The target is a VOC domain-containing protein from the Terrabacteria group: MIKGINHIGMAVKSIDETLGLLSGIFGAKEIGRKAFPDIGQTSCLVVIGDSKYELMEPLGSEGIVPKFLAKNGEGFHHISLVSNDLDADCANLESHGVKIIARAGTTAFTHPKTTGGIVYEIEEIKG

The starting binder is a nanobody: QVQLAETGGGLVQPGGARTLSCAASESLLLFDTVGWYRQAPGKPRELVAEIDNYGIRNYGDSLKGRFTISRDNAANTVNLQMNNLAPEDTALYYCNALISWKGDKDNYWGQGTQVTVSS

A model of the two together, with the target as the first chain:
């Protein structure tokens, strides 16, 4: 079952420049930063109030973030949703015609053409 | 910049009870799990109790029934009720908060609060 939003993903040119802006206007706070070279990005988790945001900047010239920036500029990339049963939620999505385009470990992504132009990340979190 | 602060430690008699509390600088709802670990001298750090955003609790082996974890969202604290304490419960108790990142896990730790059970 989908339990709620984990975070909102945003493609940005510079984490530091975007974080500086969001900190100044909304009181955003960085809570973690990590490089993901295998997918070509550095990610920064940011909190505004009770909500969590992932700022994604390029790490190199390849991967989803540079392609997104080239086509769209900076903007919202994905919504991450919490699942307590990834297999069941993915089966339900597929039964509604949603295409799962990547699945690794506890994470799955939807193809935006099958979800109204929006990428959804489904992350399984079990207690 | 996440800060966790433990309170409630101290000296306690065998068979006694104690409540530990952990306060966070950010909303505890932002973390995937929050909980308590402990480390006795010469031993590895071990899970005492954890609770997720949906109220699911896990306890370390043999601690269930004596220890109870709870979350107070209004106070933004995670609390550990410890009952029937014994000398083997003497340890440094750490608050922990966890965030999962695309298969990776980041842990945030407090400085710890000492619980000492002595006769």
């Amino acid at each position: 079952m989908i339990k709620g939003i984990n975070h909102i993903g945003m493609a940005v040119k510079s984490i530091d420049e975007t974080l500086g802006l969001l900190s100044g206007i909304f009181g955003a706070k960085e809570i973690g930063r990590k490089a993901f070279p295998d997918i070509g990005q550095t990610s920064c988790l940011v909190v505004i109030g009770d909500s969590k945001y992932e700022l994604m900047e390029p790490l190199g010239s390849e991967g989803i973030v540079p392609k997104f920036l080239a086509k769209n500029g900076e903007g919202f990339h994905h919504i991450s949703l919490v699942s307590n049963d990834l297999d069941a939620d993915c089966a339900n999505l597929e039964s509604h015609g949603v295409k799962i385009i990547a699945r690794a470990g506890t994470t799955a992504f939807t193809h935006p053409k099958t979800t109204g132009g929006i990428v959804y990340e489904i992350e399984e979190i079990k207690g | 910049q996440v800060q966790l602060a433990e309170t409630g430690g101290g000296l306690v008699q065998p068979g006694g009870a104690r409540t530990l509390s952990c306060a966070a600088s950010e909303s505890l709802l932002l973390f995937d799990t929050v909980g308590w670990y402990r480390q006795a001298p010469g031993k590895p750090r071990e899970l005492v109790a954890e609770i997720d955003n949906y109220g699911i609790r896990n306890y370390g082996d043999s601690l269930k029934g004596r220890f109870t974890i709870s979350r107070d969202n209004a106070a933004n604290t995670v609390n550990l009720q410890m009952n029937n304490l014994a000398p083997e419960d003497t340890a440094l108790y750490y608050c922990n908060a966890l965030i999962s990142w695309k298969g990776d896990k980041d842990n945030y730790w407090g400085q710890g609060t000492q619980v000492t059970v002595s006769s």

Numbering runs sequentially along each chain, without an antibody scheme. All structures and binding effects come from a computer model, not from measurement.

The site is mostly β-strand. The binder's CDR1 lies against target Val47, Asp50, Ser51 and Lys52, while CDR2 reaches target Lys3, Val82 and the C-terminal Gly127. In CDR3, Trp101 covers a patch that includes target Phe36 and Leu45, Lys102 pairs with target Glu54 and Glu121, and Asp104 and Asp106 share target Lys34. Below, residues belong to the binder unless marked as the target's. Each step is made on, and compared with, the best design so far, called the parent.

The first step, Leu30 to Met with Ile99 to His, is expected to reduce affinity. In the parent, Leu30 rests on target Val47, Asp50 and Ser51, and Ile99 on target Leu45. A more flexible chain and a polar ring may fit these spots less well, but the variant cannot be placed reliably.

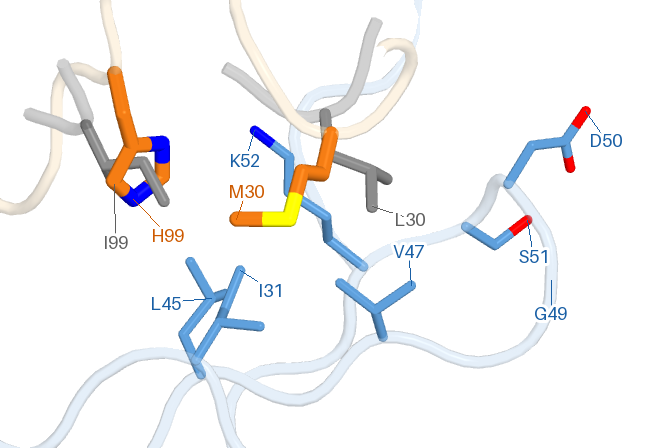
Leu30 to Met and Ile99 to His, with old side chains gray, new ones orange, and target residues, including Leu45, Val47 and Asp50, blue. The close-ups each come from a single predicted structure, whose polar contacts are dashed; some don't hold up in repeat predictions, and the text doesn't count them.

Asp106 to Asn is predicted to be tolerated, and the parent stays. The neutral amide gives up the salt bridge to target Lys34, which suggests that this pairing is dispensable, although the variant's binding geometry is uncertain.

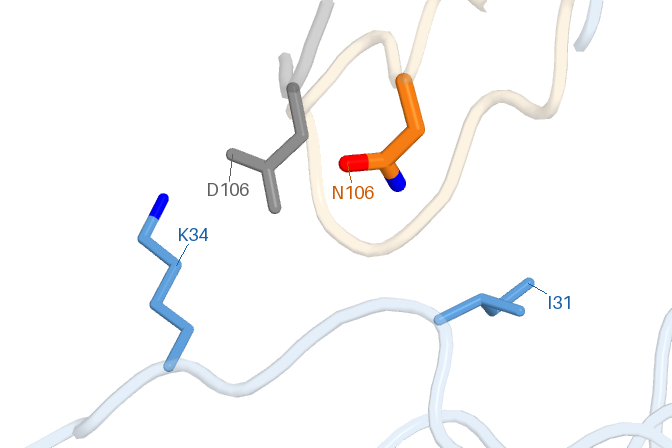
Asp106 to Asn, near target Ile31 and Lys34.

Leu30 to Ile is predicted to boost binding greatly and gives a new parent. The residue keeps its backbone hydrogen bond to target Lys52 and its packing on target Val47 and Asp50, while trading contact with target Ser51 for packing against Lys52. Ser27 also settles against target Asp50. These shifts are small for so large a gain; branching at the β-carbon may help by restricting the loop's shape.

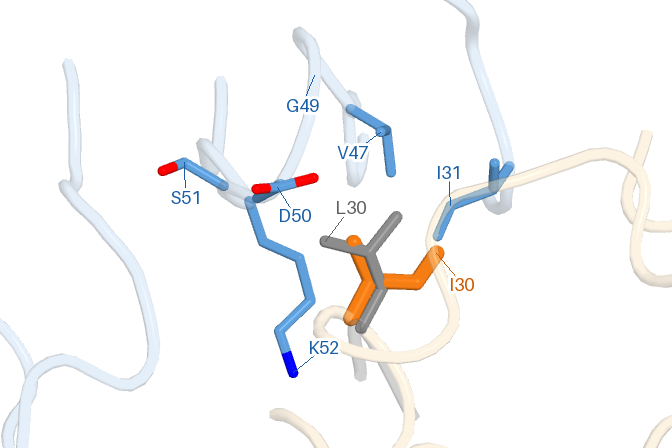
Leu30 to Ile, beside target Val47, Asp50 and Lys52.

With Glu26 to Met and Asp32 to Tyr, the design is far less likely to bind, by the model. The parent's two acids form salt bridges with target Lys29 and Lys52, respectively, and neither replacement can do so. Lost charge or the bulk of tyrosine could be responsible, but no dependable structure emerges to decide.

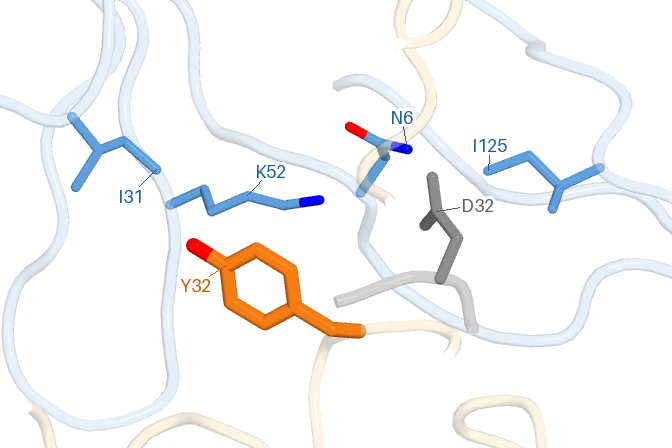
Asp32 to Tyr, overlaid on the parent's pose near target Asn6, Lys52 and Ile125.

Changing Glu26 to Asp and Asp104 to Ile leaves predicted affinity about level, so neither is kept. The shorter acid still reaches target Lys29. Ile104 lies against target Lys34 and Phe36, perhaps making up for the loss of both salt bridges to that lysine.

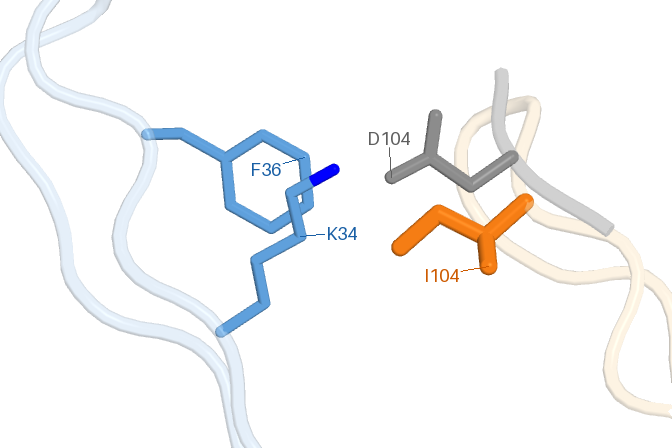
Asp104 to Ile, with target Lys34 and Phe36.

Ile56 to Gly with Lys102 to His is predicted to be advantageous, and both are carried forward. Glycine gives up only a glancing contact with target Gly127. His102 stays on target Phe36, reaches target Ile39 and replaces the salt bridge to target Glu54 with a hydrogen bond, as suits a polar ring on a mixed surface. Elsewhere, Asp32 gains a hydrogen bond to target Asn6, and Tyr54 meets target Gly4 and Val82. The credit cannot be divided between the changes.

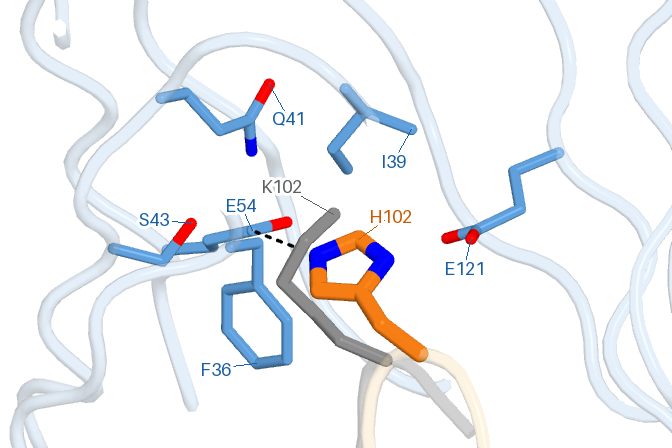
Lys102 to His, among target Phe36, Ile39, Gln41 and Glu54.

Leu29 to Gly and Tyr54 to His together are predicted to diminish binding. Without its side chain, residue 29 only grazes target Asp50, and Ser27 loses its hydrogen bond there. His54 bonds to the backbone of target Lys3 but lacks tyrosine's contacts with target Gly4 and Val82. Thinner packing in both loops is a plausible cause.

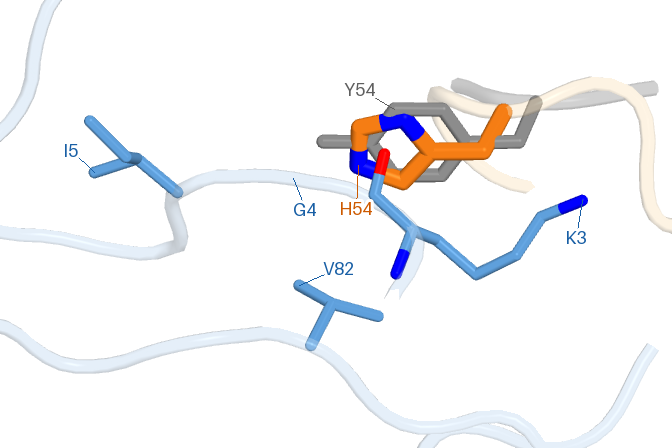
Tyr54 to His, near target Lys3, Gly4 and Val82.

The combination of Trp101 to Leu, Asp104 to Ala and Asp106 to Thr is predicted to be tolerated, though it is not adopted. Leucine covers less surface than tryptophan but retains target Phe36 and Leu45. Both salt bridges to target Lys34 disappear, while Ala104 touches target Lys34 and Phe36, and His102 gains a hydrogen bond to target Glu121. Covering the nonpolar part of this patch may be enough.

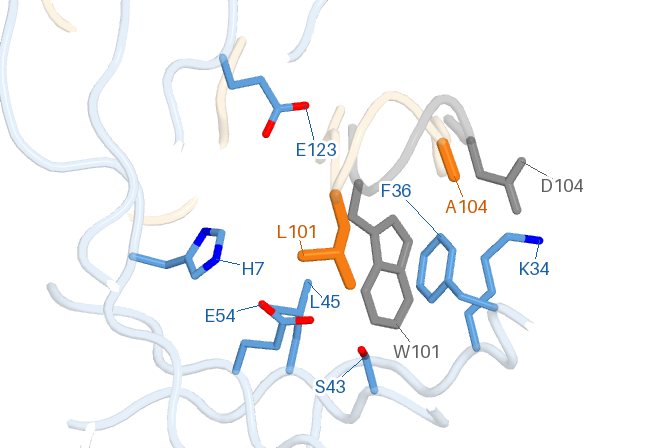
Trp101 to Leu and Asp104 to Ala, over target Lys34, Phe36 and Leu45.

Ser100 to Ile with Asp104 to Met makes little difference to expected affinity, and the parent stands. Ile100 finds target Ile125, and Met104 exchanges a salt bridge for packing on target Lys34 and Phe36. Any benefit may be offset in CDR2, which loses packing on target Gly4, Val82 and Gly127.

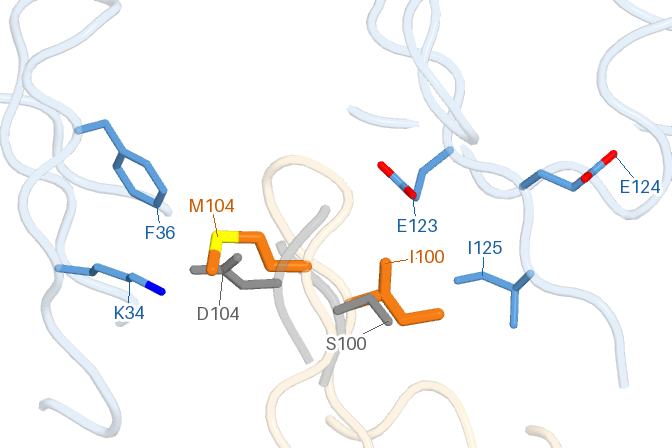
Asp104 to Met and Ser100 to Ile, with target Lys34, Phe36 and Ile125.

Ile30 to Leu with Thr33 to Ser is predicted to be severely damaging. Leucine keeps the backbone bond to target Lys52 but moves from target Val47 and Asp50 to target Ile31. The links from Glu26 to target Lys29 and from Ser27 to target Asp50 also break. Ser33 loses only a faint touch on target Ile125, so the earlier isolated comparison at position 30 points to leucine as the likelier cause.

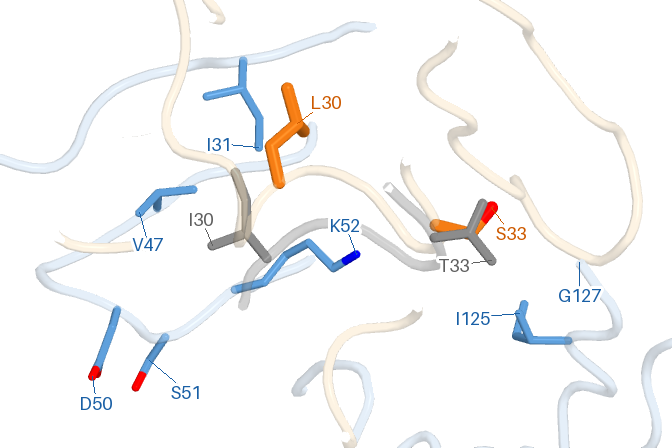
Ile30 to Leu and Thr33 to Ser, with target Ile31, Val47, Asp50 and Ile125.

After Thr33 to Ile and Asp104 to Gly, modelled binding is much the same, and neither change is retained. Ile33 merely brushes target Ile125 and Lys126. Gly104 makes no lasting contact, again suggesting that the salt bridge to target Lys34 contributes little.

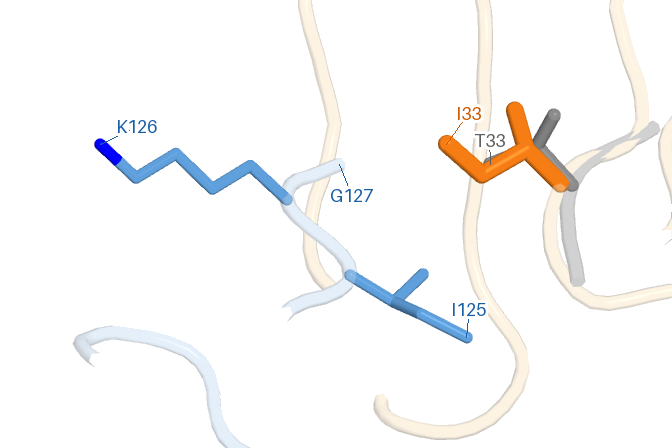
Thr33 to Ile, beside target Ile125, Lys126 and Gly127.

Asp32 to Gly with Ile99 to Val is expected to reduce affinity sharply. Although close to the like charge of target Glu123, Asp32 hydrogen-bonds to target Asn6, pairs with target Lys52 and rests on target Ile125. Ile99 makes only marginal contacts in this parent. Losing the aspartate's network seems the greater cost, though the variant's pose is too uncertain to confirm it.

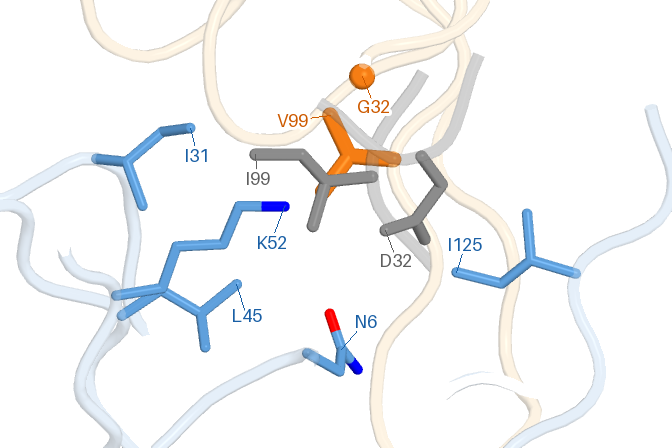
Asp32 to Gly and Ile99 to Val, with target Asn6, Leu45, Lys52 and Ile125.

Asn58 to His and Ile99 to His make the design less likely to bind, by the model. His58 loses asparagine's hydrogen bond to the backbone of target Gly127. His99 does meet target Leu45, but Val2 parts from target Ile31. The missing bond, or a polar ring on a nonpolar patch, could explain the decline.

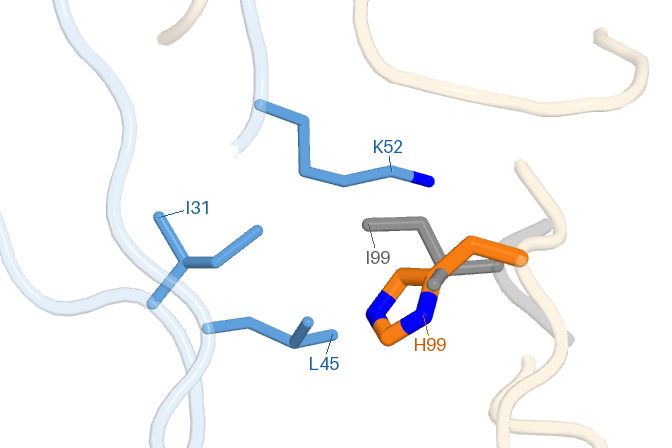
Ile99 to His, near target Ile31, Leu45 and Lys52.

Ile30 to Val with Ile99 to Val is expected to enhance affinity, and this design becomes the parent. Val30 holds the backbone bond to target Lys52 and adds target Ser51 to its contacts with target Val47 and Asp50. Val99 sits on target Leu45, which isoleucine only skimmed. Smaller β-branched side chains may let both loops seat more closely. The result also strengthens the case that Gly32, more than Val99, caused the earlier loss.

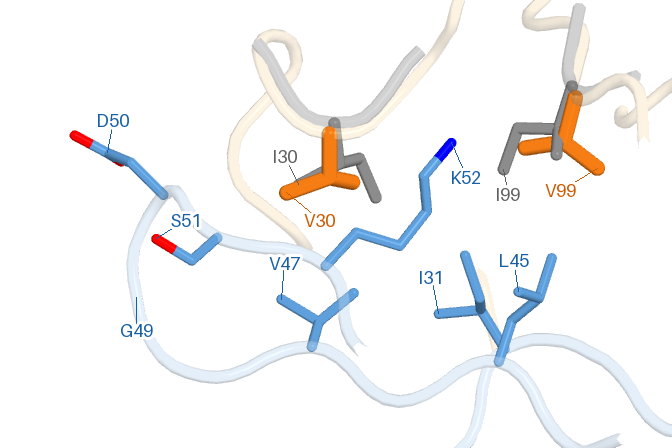
Ile30 to Val and Ile99 to Val, against target Leu45, Val47, Asp50 and Ser51.

Val30 to Phe with Val99 to Arg is predicted to diminish binding. Phe30 contacts target Ile31 and Val47 but lacks the backbone bond to target Lys52, and Ser27 leaves target Asp50. Arg99 keeps target Leu45 and adds a hydrogen bond to the backbone of target Ile31. The new contacts apparently cannot repay the disruption of CDR1.

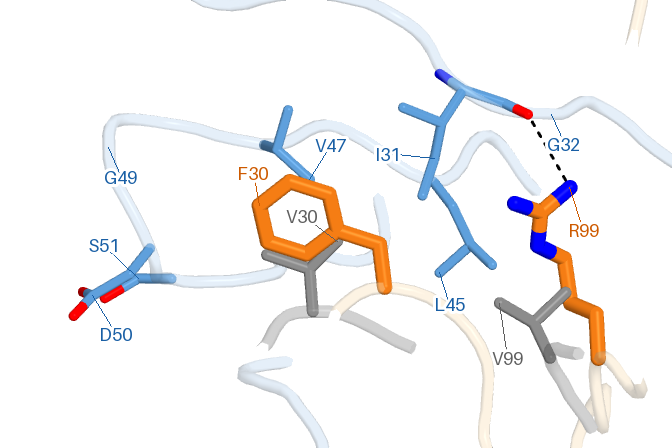
Val30 to Phe and Val99 to Arg, with target Ile31, Leu45 and Val47.

Gly56 to Ala and Ser100 to Ile are predicted to be neutral as a pair, leaving the parent in place. Neither glycine nor alanine engages the target steadily here. Ile100 again reaches target Ile125, with no evident return for the added nonpolar contact.

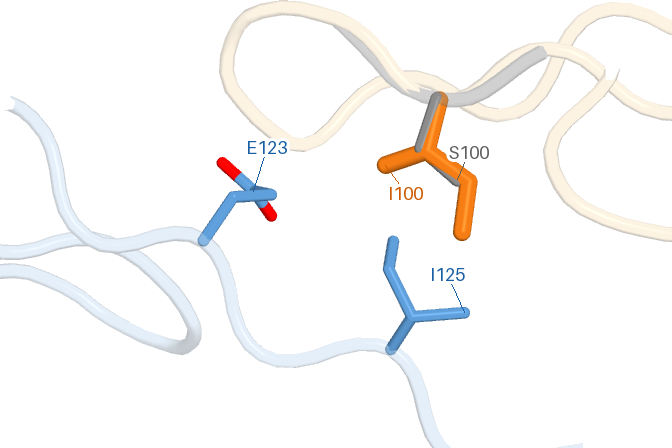
Ser100 to Ile, beside target Glu123 and Ile125.

Combining Phe31 to Val, Val99 to Tyr and Asp106 to Ser is predicted to be highly damaging. Residue 31 loses a light contact with target Ile31 and residue 106 its salt bridge to target Lys34, while Tyr99 spreads over target Ile31, Leu45 and Lys52. The contacts do not explain so large a drop. Since Asp106 was replaceable before, suspicion falls on bulk at 99 or a structural role for Phe31.

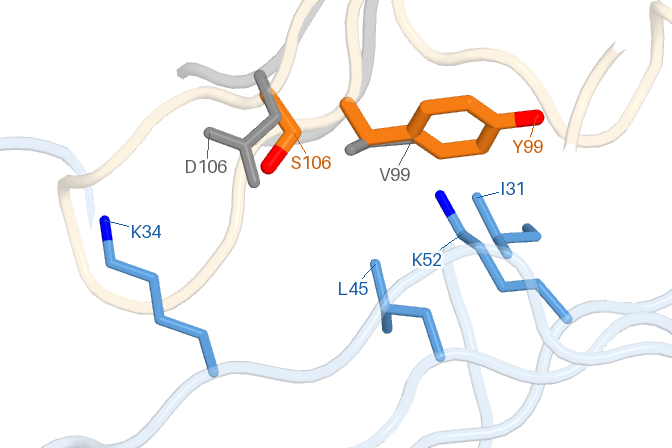
Val99 to Tyr and Asp106 to Ser, with target Ile31, Lys34, Leu45 and Lys52.

Asp52 to Asn, Asn53 to Thr and Gly56 to Ala are together predicted to boost binding, and all are kept. These positions had little or no contact in the parent. Now Asn52 lies on target Ile125 and hydrogen-bonds to the backbone of target Lys126, Thr53 meets target Val82, and Ala56 meets target Gly127. Tyr54 adds contacts with target Asn84 and Ile125. A neutral amide may suit the target's C-terminus better than an acid, but no change is isolated here.

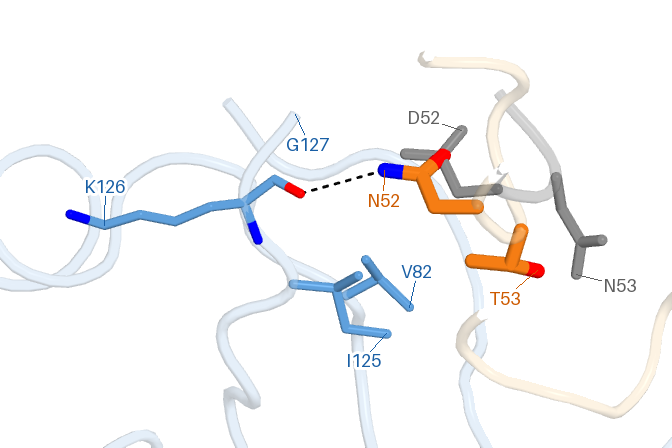
Asp52 to Asn and Asn53 to Thr, near target Val82, Ile125, Lys126 and Gly127.

This design is the best overall and, by the model, far more likely to bind than the start, with a confidently predicted interface. It carries Val30, Asn52, Thr53, Ala56, Val99 and His102: QVQLAETGGGLVQPGGARTLSCAASESLLVFDTVGWYRQAPGKPRELVAEINTYGARNYGDSLKGRFTISRDNAANTVNLQMNNLAPEDTALYYCNALVSWHGDKDNYWGQGTQVTVSS

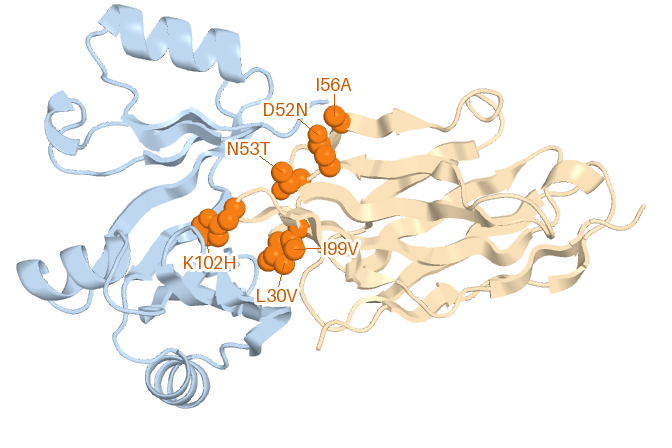
The final complex, with the target pale blue, the binder pale orange and side chains that differ from the start as orange spheres.

The predictions favor a binder anchored through CDR1. Position 30 does best with a compact β-branched side chain on target Val47 and Asp50, its backbone bonded to target Lys52. Around it, the better designs keep Ser27 and Leu29 on target Asp50, and Asp32 engaged with target Asn6 and Lys52. In CDR2, they favor Tyr54 and small neutral neighbors, with amides at 52 and 58 bonding to the target's C-terminal backbone. In CDR3, they favor valine at 99 on target Leu45, a hydrophobic residue at 101 over target Phe36 and Leu45, and histidine at 102 between target Phe36, Ile39 and Glu54.

Most of these preferences rest on combined changes, and only isoleucine's advantage over leucine at 30 is isolated. The salt bridges to target Lys34 appear optional, and extra nonpolar contact at 100 or 104 brings no predicted gain. The predictions argue against leucine, methionine or phenylalanine at 30, large or polar residues at 99, removal of the acid at 32, and histidine at 54 or 58.